# Designing a minibinder against CcmA

The target is CcmA, an integral membrane protein involved in cell shape determination, from Candidatus Manganitrophaceae bacterium.

Target sequence: MARNSGDDMVAFLGKGTTFKGVITYEGAIRIDGKMEGEIISLGDLVIGESASIDAKISVGSIICGGKINGDLQASKKIHLLSKSTISGSLNTPRLIIDEGVSFNGHCEMKTPSPNIADPS

Starting binder sequence: GKVKRLAYEHNLYPLENPIYAFIRAVRRGDRWRVRWRLESDYEEEEGEEVVSYEELEEVISELFEKAMRLGDEDAEFVLIARRRLVEEEED

The two are predicted to dock like this:
């Protein structure tokens, strides 16, 4: 039953919930319901299989098993799980797409700066 | 003596309407001591319980569902969710 650490994850939107507005948080949050608006954090976002998101998202990392329509920025990574559906724009240095994902849109991945290489 | 415990504090504010929901959950081992409050024009509710993590997710969801249902269909909210270490007496 208690398979979680409890100190890393707090679910906010349960199945059947509809949220409109702005979410900001510390740590990690899980959304299983419907969300429209904006999500802003440096932390982690977990989107469950039952979730439907229509939002502008700017977070540290995203793990998505549900449906998203919008603009997603993740400073660390975006991981799209099987059965997820994504429509819109992704911007992240690391994108992991599992088999069975439906993605329609654009992805821009940050590239390392050339000035990180040896200066000669 | 005193120990530091992990706590989650969530505040749900409407952009309009006097609806406010608050929940604070303090972890104690595998369980959480949860205190919550819901205020509106017509009622004020509060509660305290000790729950598992899965039950905590339900308490948070149900509180916020009720708060958002008290608002208009197009009501917008701001959720601020914080993670803290708080000091409590050791049992």
């Amino acid at each position: 039953m208690a398979r979680n650490s409890g100190d890393d994850m707090v679910a906010f939107l349960g199945k059947g919930t509809t949220f409109k507005g702005v979410i900001t948080y510390e740590g990690a949050i899980r959304i299983d319901g419907k969300m429209e608006g904006e999500i802003i954090s440096l932390g982690d976002l977990v989107i469950g299989e039952s979730a439907s998101i229509d939002a502008k998202i700017s977070v540290g990392s995203i793990i998505c098993g549900g449906k998203i329509n919008g603009d997603l920025q993740a400073s660390k990574k975006i991981h799209l799980l099987s059965k997820s559906t994504i429509s819109g724009s992704l911007n992240t240095p690391r994108l992991i797409i599992d088999e069975g994902v439906s993605f329609n849109g654009h992805c821009e991945m940050k590239t390392p700066s050339p000035n990180i290489a040896d200066p000669s | 003596g005193k120990v530091k415990r992990l706590a989650y504090e969530h505040n749900l504010y409407p952009l309009e309407n006097p609806i406010y929901a608050f929940i604070r959950a303090v972890r104690r081992g595998d369980r959480w001591r949860v205190r919550w409050r819901l205020e509106s024009d017509y009622e004020e509710e509060e509660g305290e319980e000790v729950v598992s993590y899965e039950e905590l997710e339900e308490v948070i969801s149900e509180l916020f569902e009720k708060a958002m249902r008290l608002g208009d269909e197009d009501a917008e909210f701001v959720l601020i969710a914080r993670r803290r270490l708080v000091e409590e007496e050791e049992d």

Every structure and outcome below is a computed prediction, and none comes from a binding experiment.

## Round 1: R27T, W32L, V78D

The strand substitutions R27T, W32L and V78D make the binder greatly underperform the starting sequence in silico. Originally, R27 forms a salt bridge with target D7, W32 rests against target G6, and V78 grazes target V22. The variant cannot be placed reliably on the target, so the start remains the parent sequence, on which the next substitutions are made.

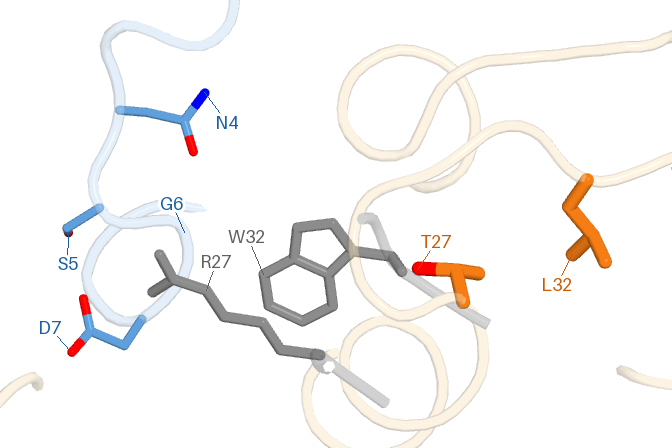
R27T and W32L are overlaid on the parent's pose near target G6 and D7, with old side chains gray, new ones orange and target residues blue. Throughout, dashed lines are the polar contacts of just the one model drawn; the description keeps to bonds found in a majority of the models.

## Round 2: F64L

F64L, in helix 1, outperforms the parent sequence in silico and is carried forward. Phenylalanine makes no lasting target contact, whereas leucine lightly brushes target F12. The smaller side chain may let the helix settle more comfortably, although binder Y8 and R83 lose hydrogen bonds to the target backbone.

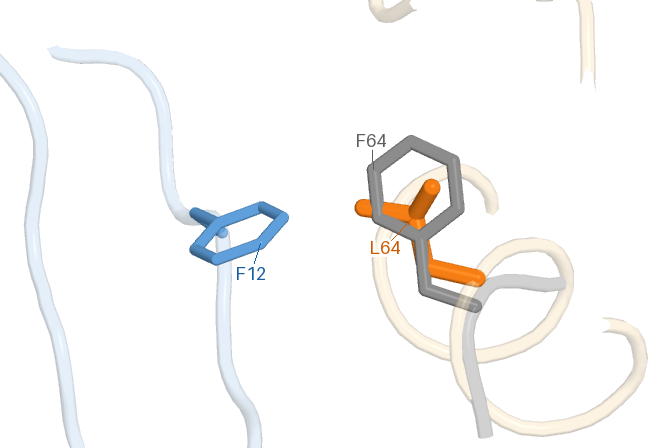
F64L is shown beside target F12.

## Round 3: Y8P, L64F, E76I

Combining Y8P, L64F and E76I underperforms badly in silico. In the parent sequence, Y8 on strand 1 lies against target V10, L64 brushes target F12, and loop residue E76 pairs its charge with target K20. No dependable complex is predicted, perhaps because proline disrupts the strand and isoleucine cannot form the salt bridge.

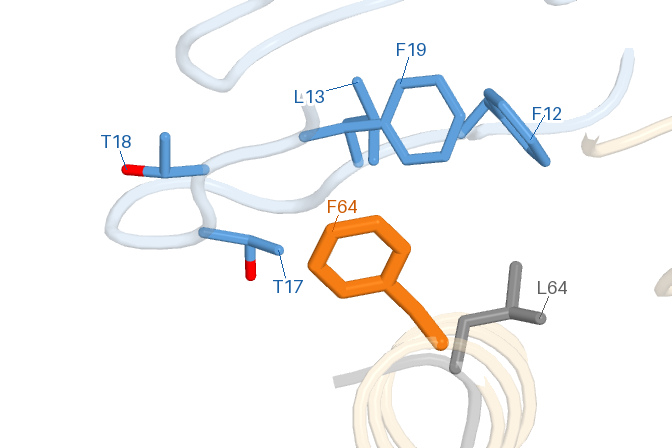
L64F appears among target F12, L13 and F19.

## Round 4: E76V, I80T

With E76V in the loop and I80T on strand 5, the design underperforms by a wide margin in silico. V76 gives up the salt bridge to target K20 for a glancing contact with target V22, and T80 loses isoleucine's packing against target T24. The binder shifts, also shedding contacts with target G14, Y25 and D8. Either substitution could be responsible.

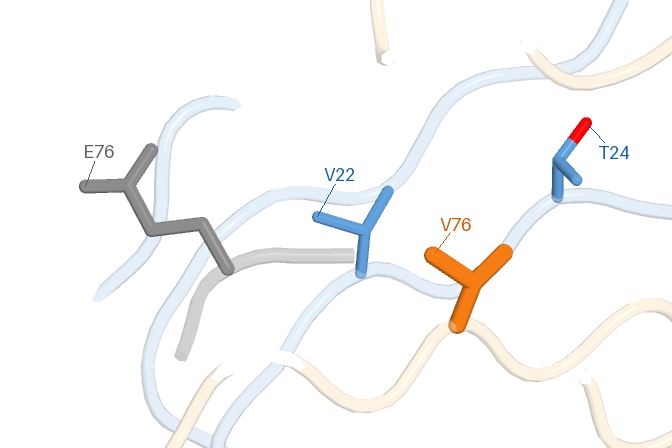
E76V is shown near target V22 and T24, with the parent overlaid on the new pose.

## Round 5: Y53M, D74N, A81T

Y53M, D74N and A81T together underperform severely in silico. Helix residue Y53 and loop residue D74 only skim target M9 and K20, respectively. A81, on strand 5, shares backbone hydrogen bonds with target T24 and E26 and nestles against target Y25. A branched threonine may crowd this strand pairing, but the variant's placement is too uncertain to tell.

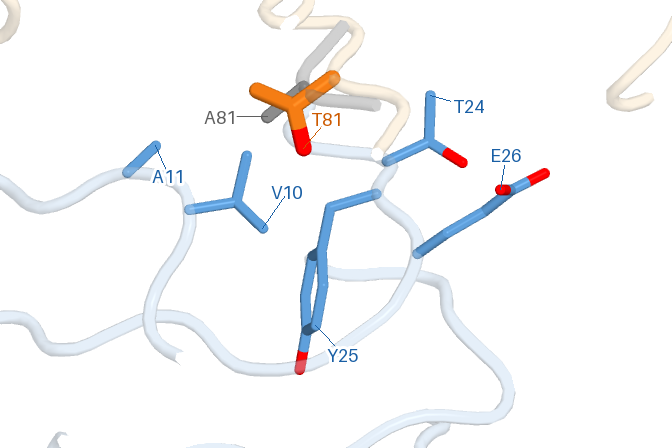
A81T is drawn with target T24, Y25 and E26.

## Round 6: Y8Q, E57Q

The pair Y8Q and E57Q strongly underperforms in silico, leaving no trustworthy docking position. Before the change, Y8 covers target V10, while E57 in helix 1 just reaches target M9. Losing the aromatic ring's nonpolar surface is a plausible cause, though neither substitution is tested alone.

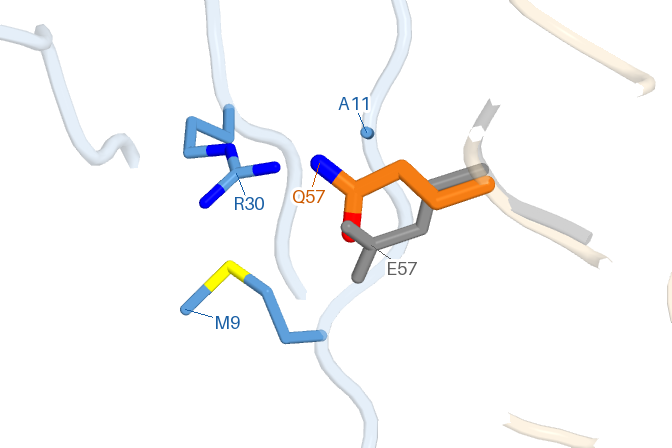
E57Q is overlaid on the parent's pose near target M9, A11 and R30.

## Round 7: L12N, F77W, I80W

A variant carrying L12N, F77W and I80W greatly underperforms in silico. In the parent sequence, L12 on strand 1 grazes target F19. On strand 5, F77 presses against that ring and pairs its backbone with target K20 and V22, while I80 meets target T24. The variant has no clear placement, possibly because the tryptophans are too bulky or the asparagine too polar.

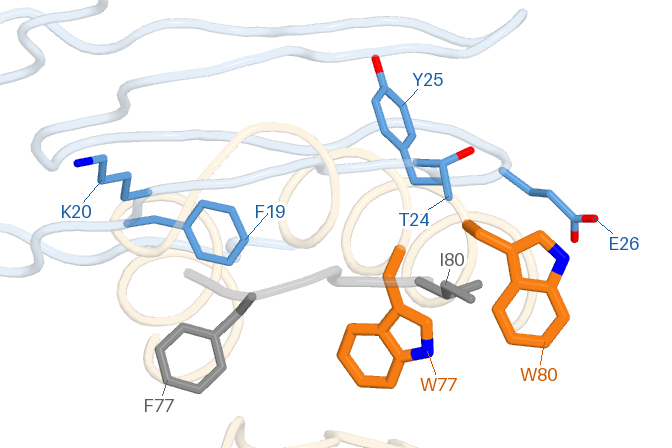
F77W and I80W are overlaid on the parent's pose beside target F19, K20 and T24.

## Round 8: L12K

On its own, L12K underperforms heavily in silico. The light contact with target F19 disappears and the binder moves: H10 now meets target I40, while Y8, S61 and E76 lose contacts with target V10, G14 and K20, respectively. Leucine's faint contact hardly explains so large an effect, but the position may need to stay nonpolar.

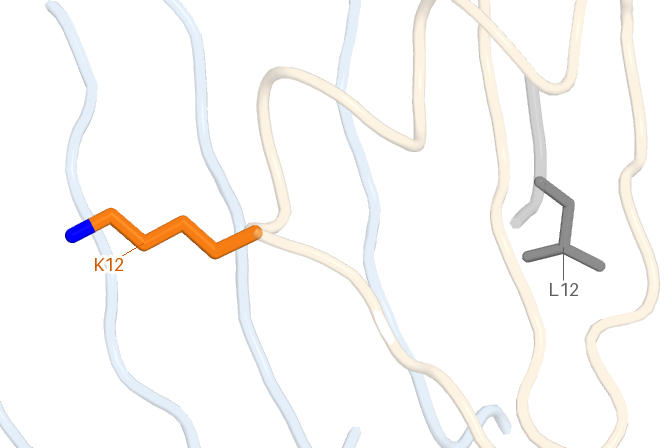
L12K is shown with the parent overlaid on the new pose and no target residue near enough to draw.

## Round 9: R27K, S61D

R27K with S61D underperforms sharply in silico, and no reliable complex emerges. R27 has no persistent target contact in this parent sequence, but S61 in helix 1 fits against target F12 and hydrogen-bonds to the backbone of target F12 and G14. Aspartate is larger, charged and lacks serine's hydroxyl, which makes it the likelier cause.

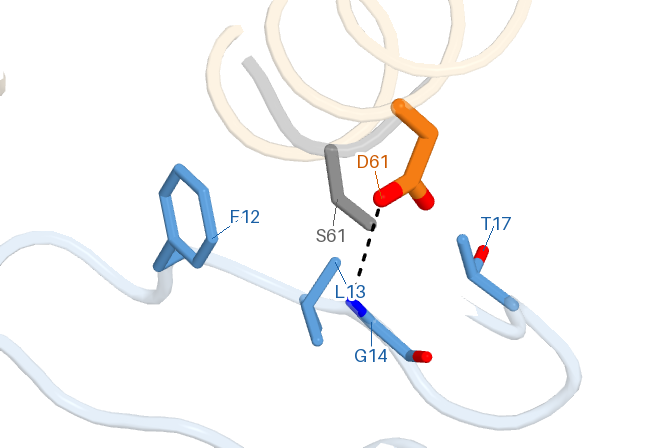
S61D is shown next to target F12, L13 and G14.

## Round 10: I19V, E65Q

I19V and E65Q yield a design that outperforms in silico and becomes the parent sequence. Loop position 19 has no regular target contact before or after. In helix 1, Q65 keeps glutamate's hydrogen bond to target T17 and adds packing against it. A neutral side chain may sit more easily here, although I19V could also contribute.

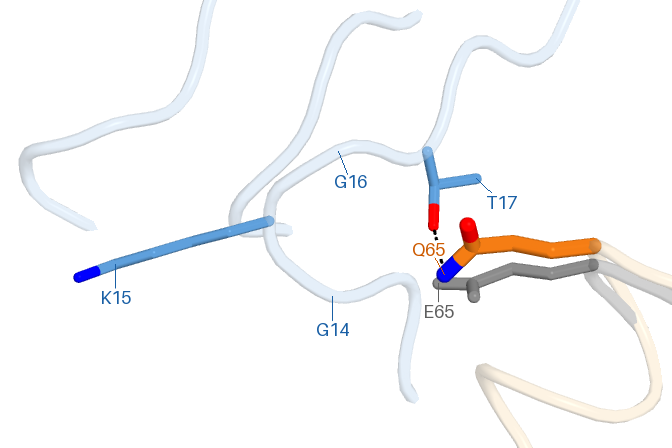
E65Q is drawn alongside target G14, K15, G16 and T17.

## Round 11: H10N, L64F

Introducing H10N and L64F makes the design underperform drastically in silico. H10 on strand 1 normally hydrogen-bonds to the backbone of target V10 and leans on target A11, while L64 skims target F12 and L13. Phenylalanine fared worse than leucine in round 2, so crowding is possible, but there is no dependable structure to confirm it.

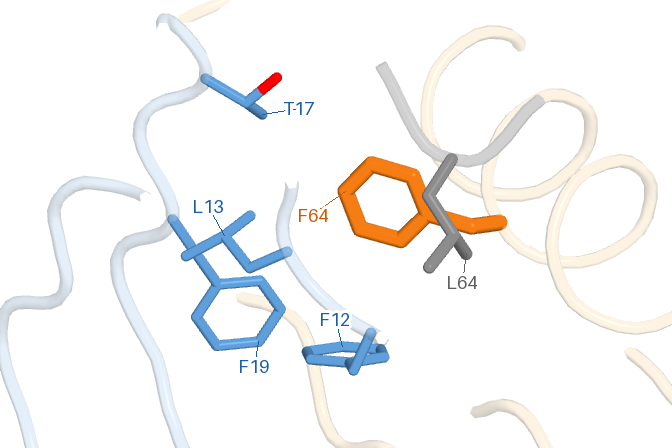
L64F is shown with target F12, L13, T17 and F19.

## Round 12: M68F, A75W

M68F in helix 1 and A75W in the following loop underperform by a large margin in silico. The parent's flexible M68 lies against target F19, and A75 just reaches target K20. The variant finds no convincing position on the target, suggesting that at least one of the rigid rings does not fit.

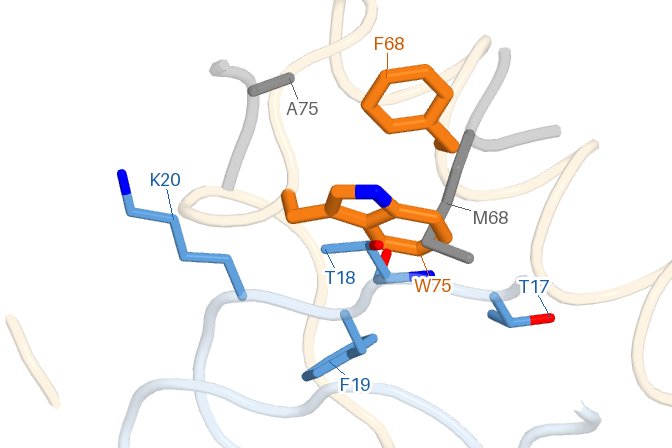
M68F and A75W appear near target T17, F19 and K20.

## Round 13: V78E, A81E, R82H

The strand 5 substitutions V78E, A81E and R82H underperform severely in silico. In the parent sequence, V78 grazes target F19 and V22, A81 tucks against target Y25, and R82 lies along target E26. The predicted complex becomes unreliable, perhaps because charged glutamates are hard to accommodate where the two strands pair.

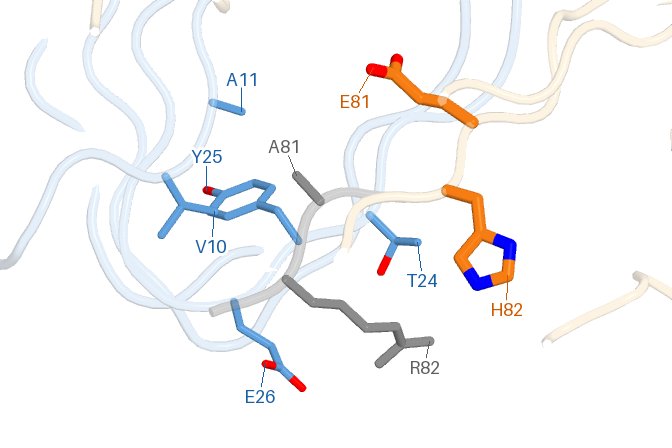
A81E and R82H are overlaid on the parent's pose by target T24, Y25 and E26.

## Round 14: H10N, P18G, R83P

Together, H10N, P18G and R83P outperform the parent sequence in silico, and all are kept. N10 preserves histidine's contacts with target V10 and A11, which points toward L64F as the problem in round 11. Loop position 18 makes no lasting target contact in either form. On strand 5, P83 trades a backbone hydrogen bond to target E26 for packing against target V10 and E26. That packing may help, but its share is not isolated.

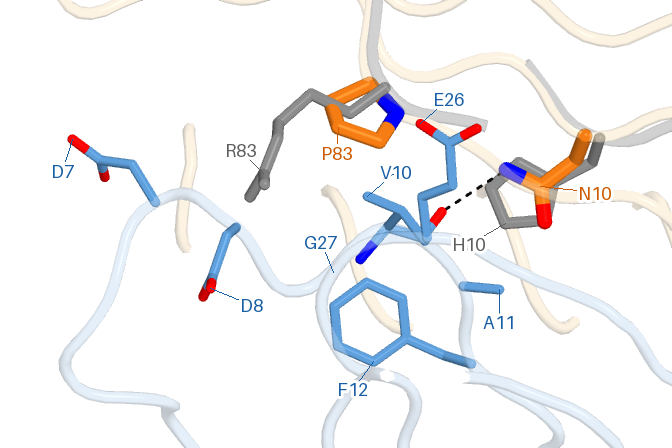
R83P and H10N are shown with target V10, A11 and E26.

## Round 15: L6E, E57Y, L79K

With L6E, E57Y and L79K, the binder greatly underperforms in silico and cannot be docked with any certainty. Beforehand, L6 on strand 1 skims target D7, and E57 touches target F12 close to the like-charged target D32. L79 on strand 5 sits against target F19 and I23 and pairs its backbone with target V22 and T24. Placing lysine in that hydrophobic patch is probably costly, though the other substitutions may matter too.

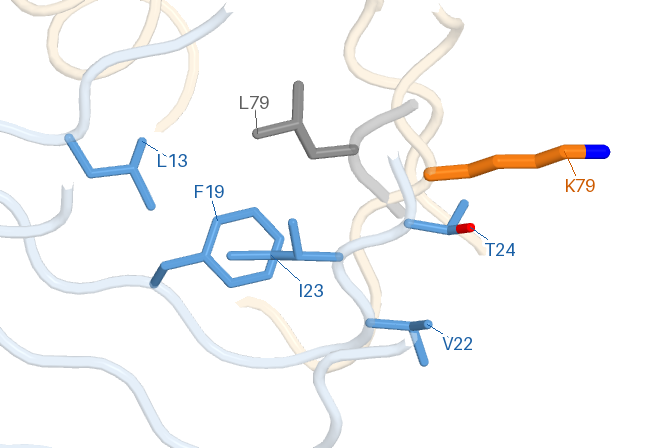
L79K is overlaid on the parent's pose among target F19, V22, I23 and T24.

## Round 16: Q65L

Q65L roughly matches the parent sequence in silico and is not adopted. Glutamine hydrogen-bonds to target T17 and the backbone of target K15, whereas leucine only brushes target G16 and T17. Binder Y53 meanwhile gains a hydrogen bond to the backbone of target M9. Glutamine's bonds therefore seem dispensable or compensated.

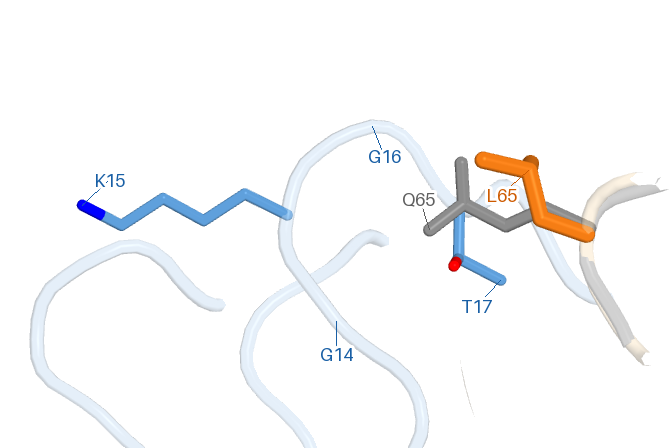
Q65L is drawn beside target K15, G16 and T17.

## Round 17: Y8I, Y53H, P83K

Y8I, Y53H and P83K perform about level with the parent sequence in silico, so it stays unchanged. I8 retains contact with target V10 but loses target D7 and M9. H53 exchanges a hydrogen bond to the backbone of target G6 for a faint touch on target D7. K83 adds a salt bridge to target D8 and a hydrogen bond to the backbone of target D7, so gains may offset losses.

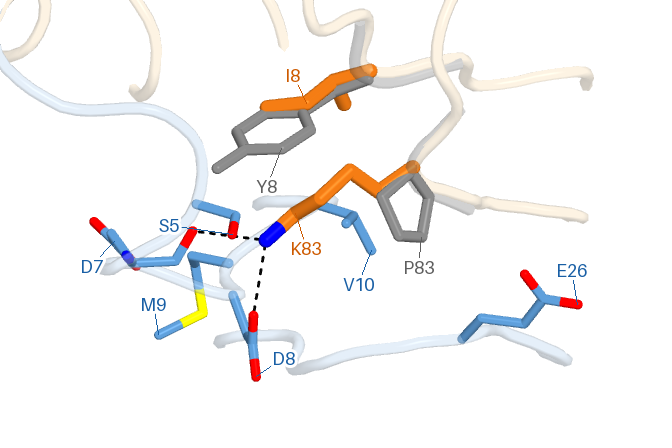
P83K and Y8I are shown near target D7, D8, M9 and V10.

## The resulting design

The best design comes from round 14 and carries H10N, P18G, I19V, F64L, E65Q and R83P. It far outperforms the start in silico, with a confidently predicted interface.

Final binder sequence: GKVKRLAYENNLYPLENGVYAFIRAVRRGDRWRVRWRLESDYEEEEGEEVVSYEELEEVISELLQKAMRLGDEDAEFVLIARPRLVEEEED

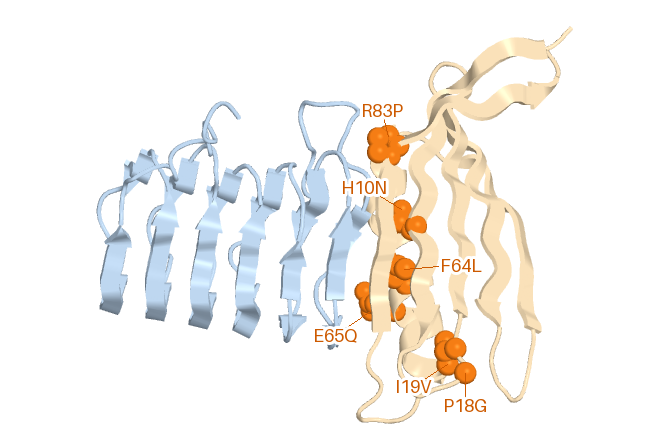
The final complex shows the target in pale blue and the binder in pale orange, with side chains that differ from the start as orange spheres.

## What this target wants from a binder

The predictions favor a binder strand whose backbone, at F77, L79 and A81, pairs with target K20, V22, T24 and E26. They favor hydrophobic M68, F77 and L79 around target F19, a small residue at 81, I80 against target T24, and an acidic residue at 76 facing target K20. Along the helix, the preferred pattern is a small hydrogen-bonding serine at 61, leucine over phenylalanine at 64, and an uncharged glutamine or leucine at 65.

Near target V10 there is more freedom: tyrosine or isoleucine at binder position 8, histidine or asparagine at 10, and proline or lysine at 83 all appear in well-performing designs.

The predictions disfavor lysine at binder position 12 and variants that add charge or bulk to the middle of the pairing strand or crowd the helix face. Most of those changes come in groups, so the evidence for individual residues is firmest at positions 12, 64 and 65.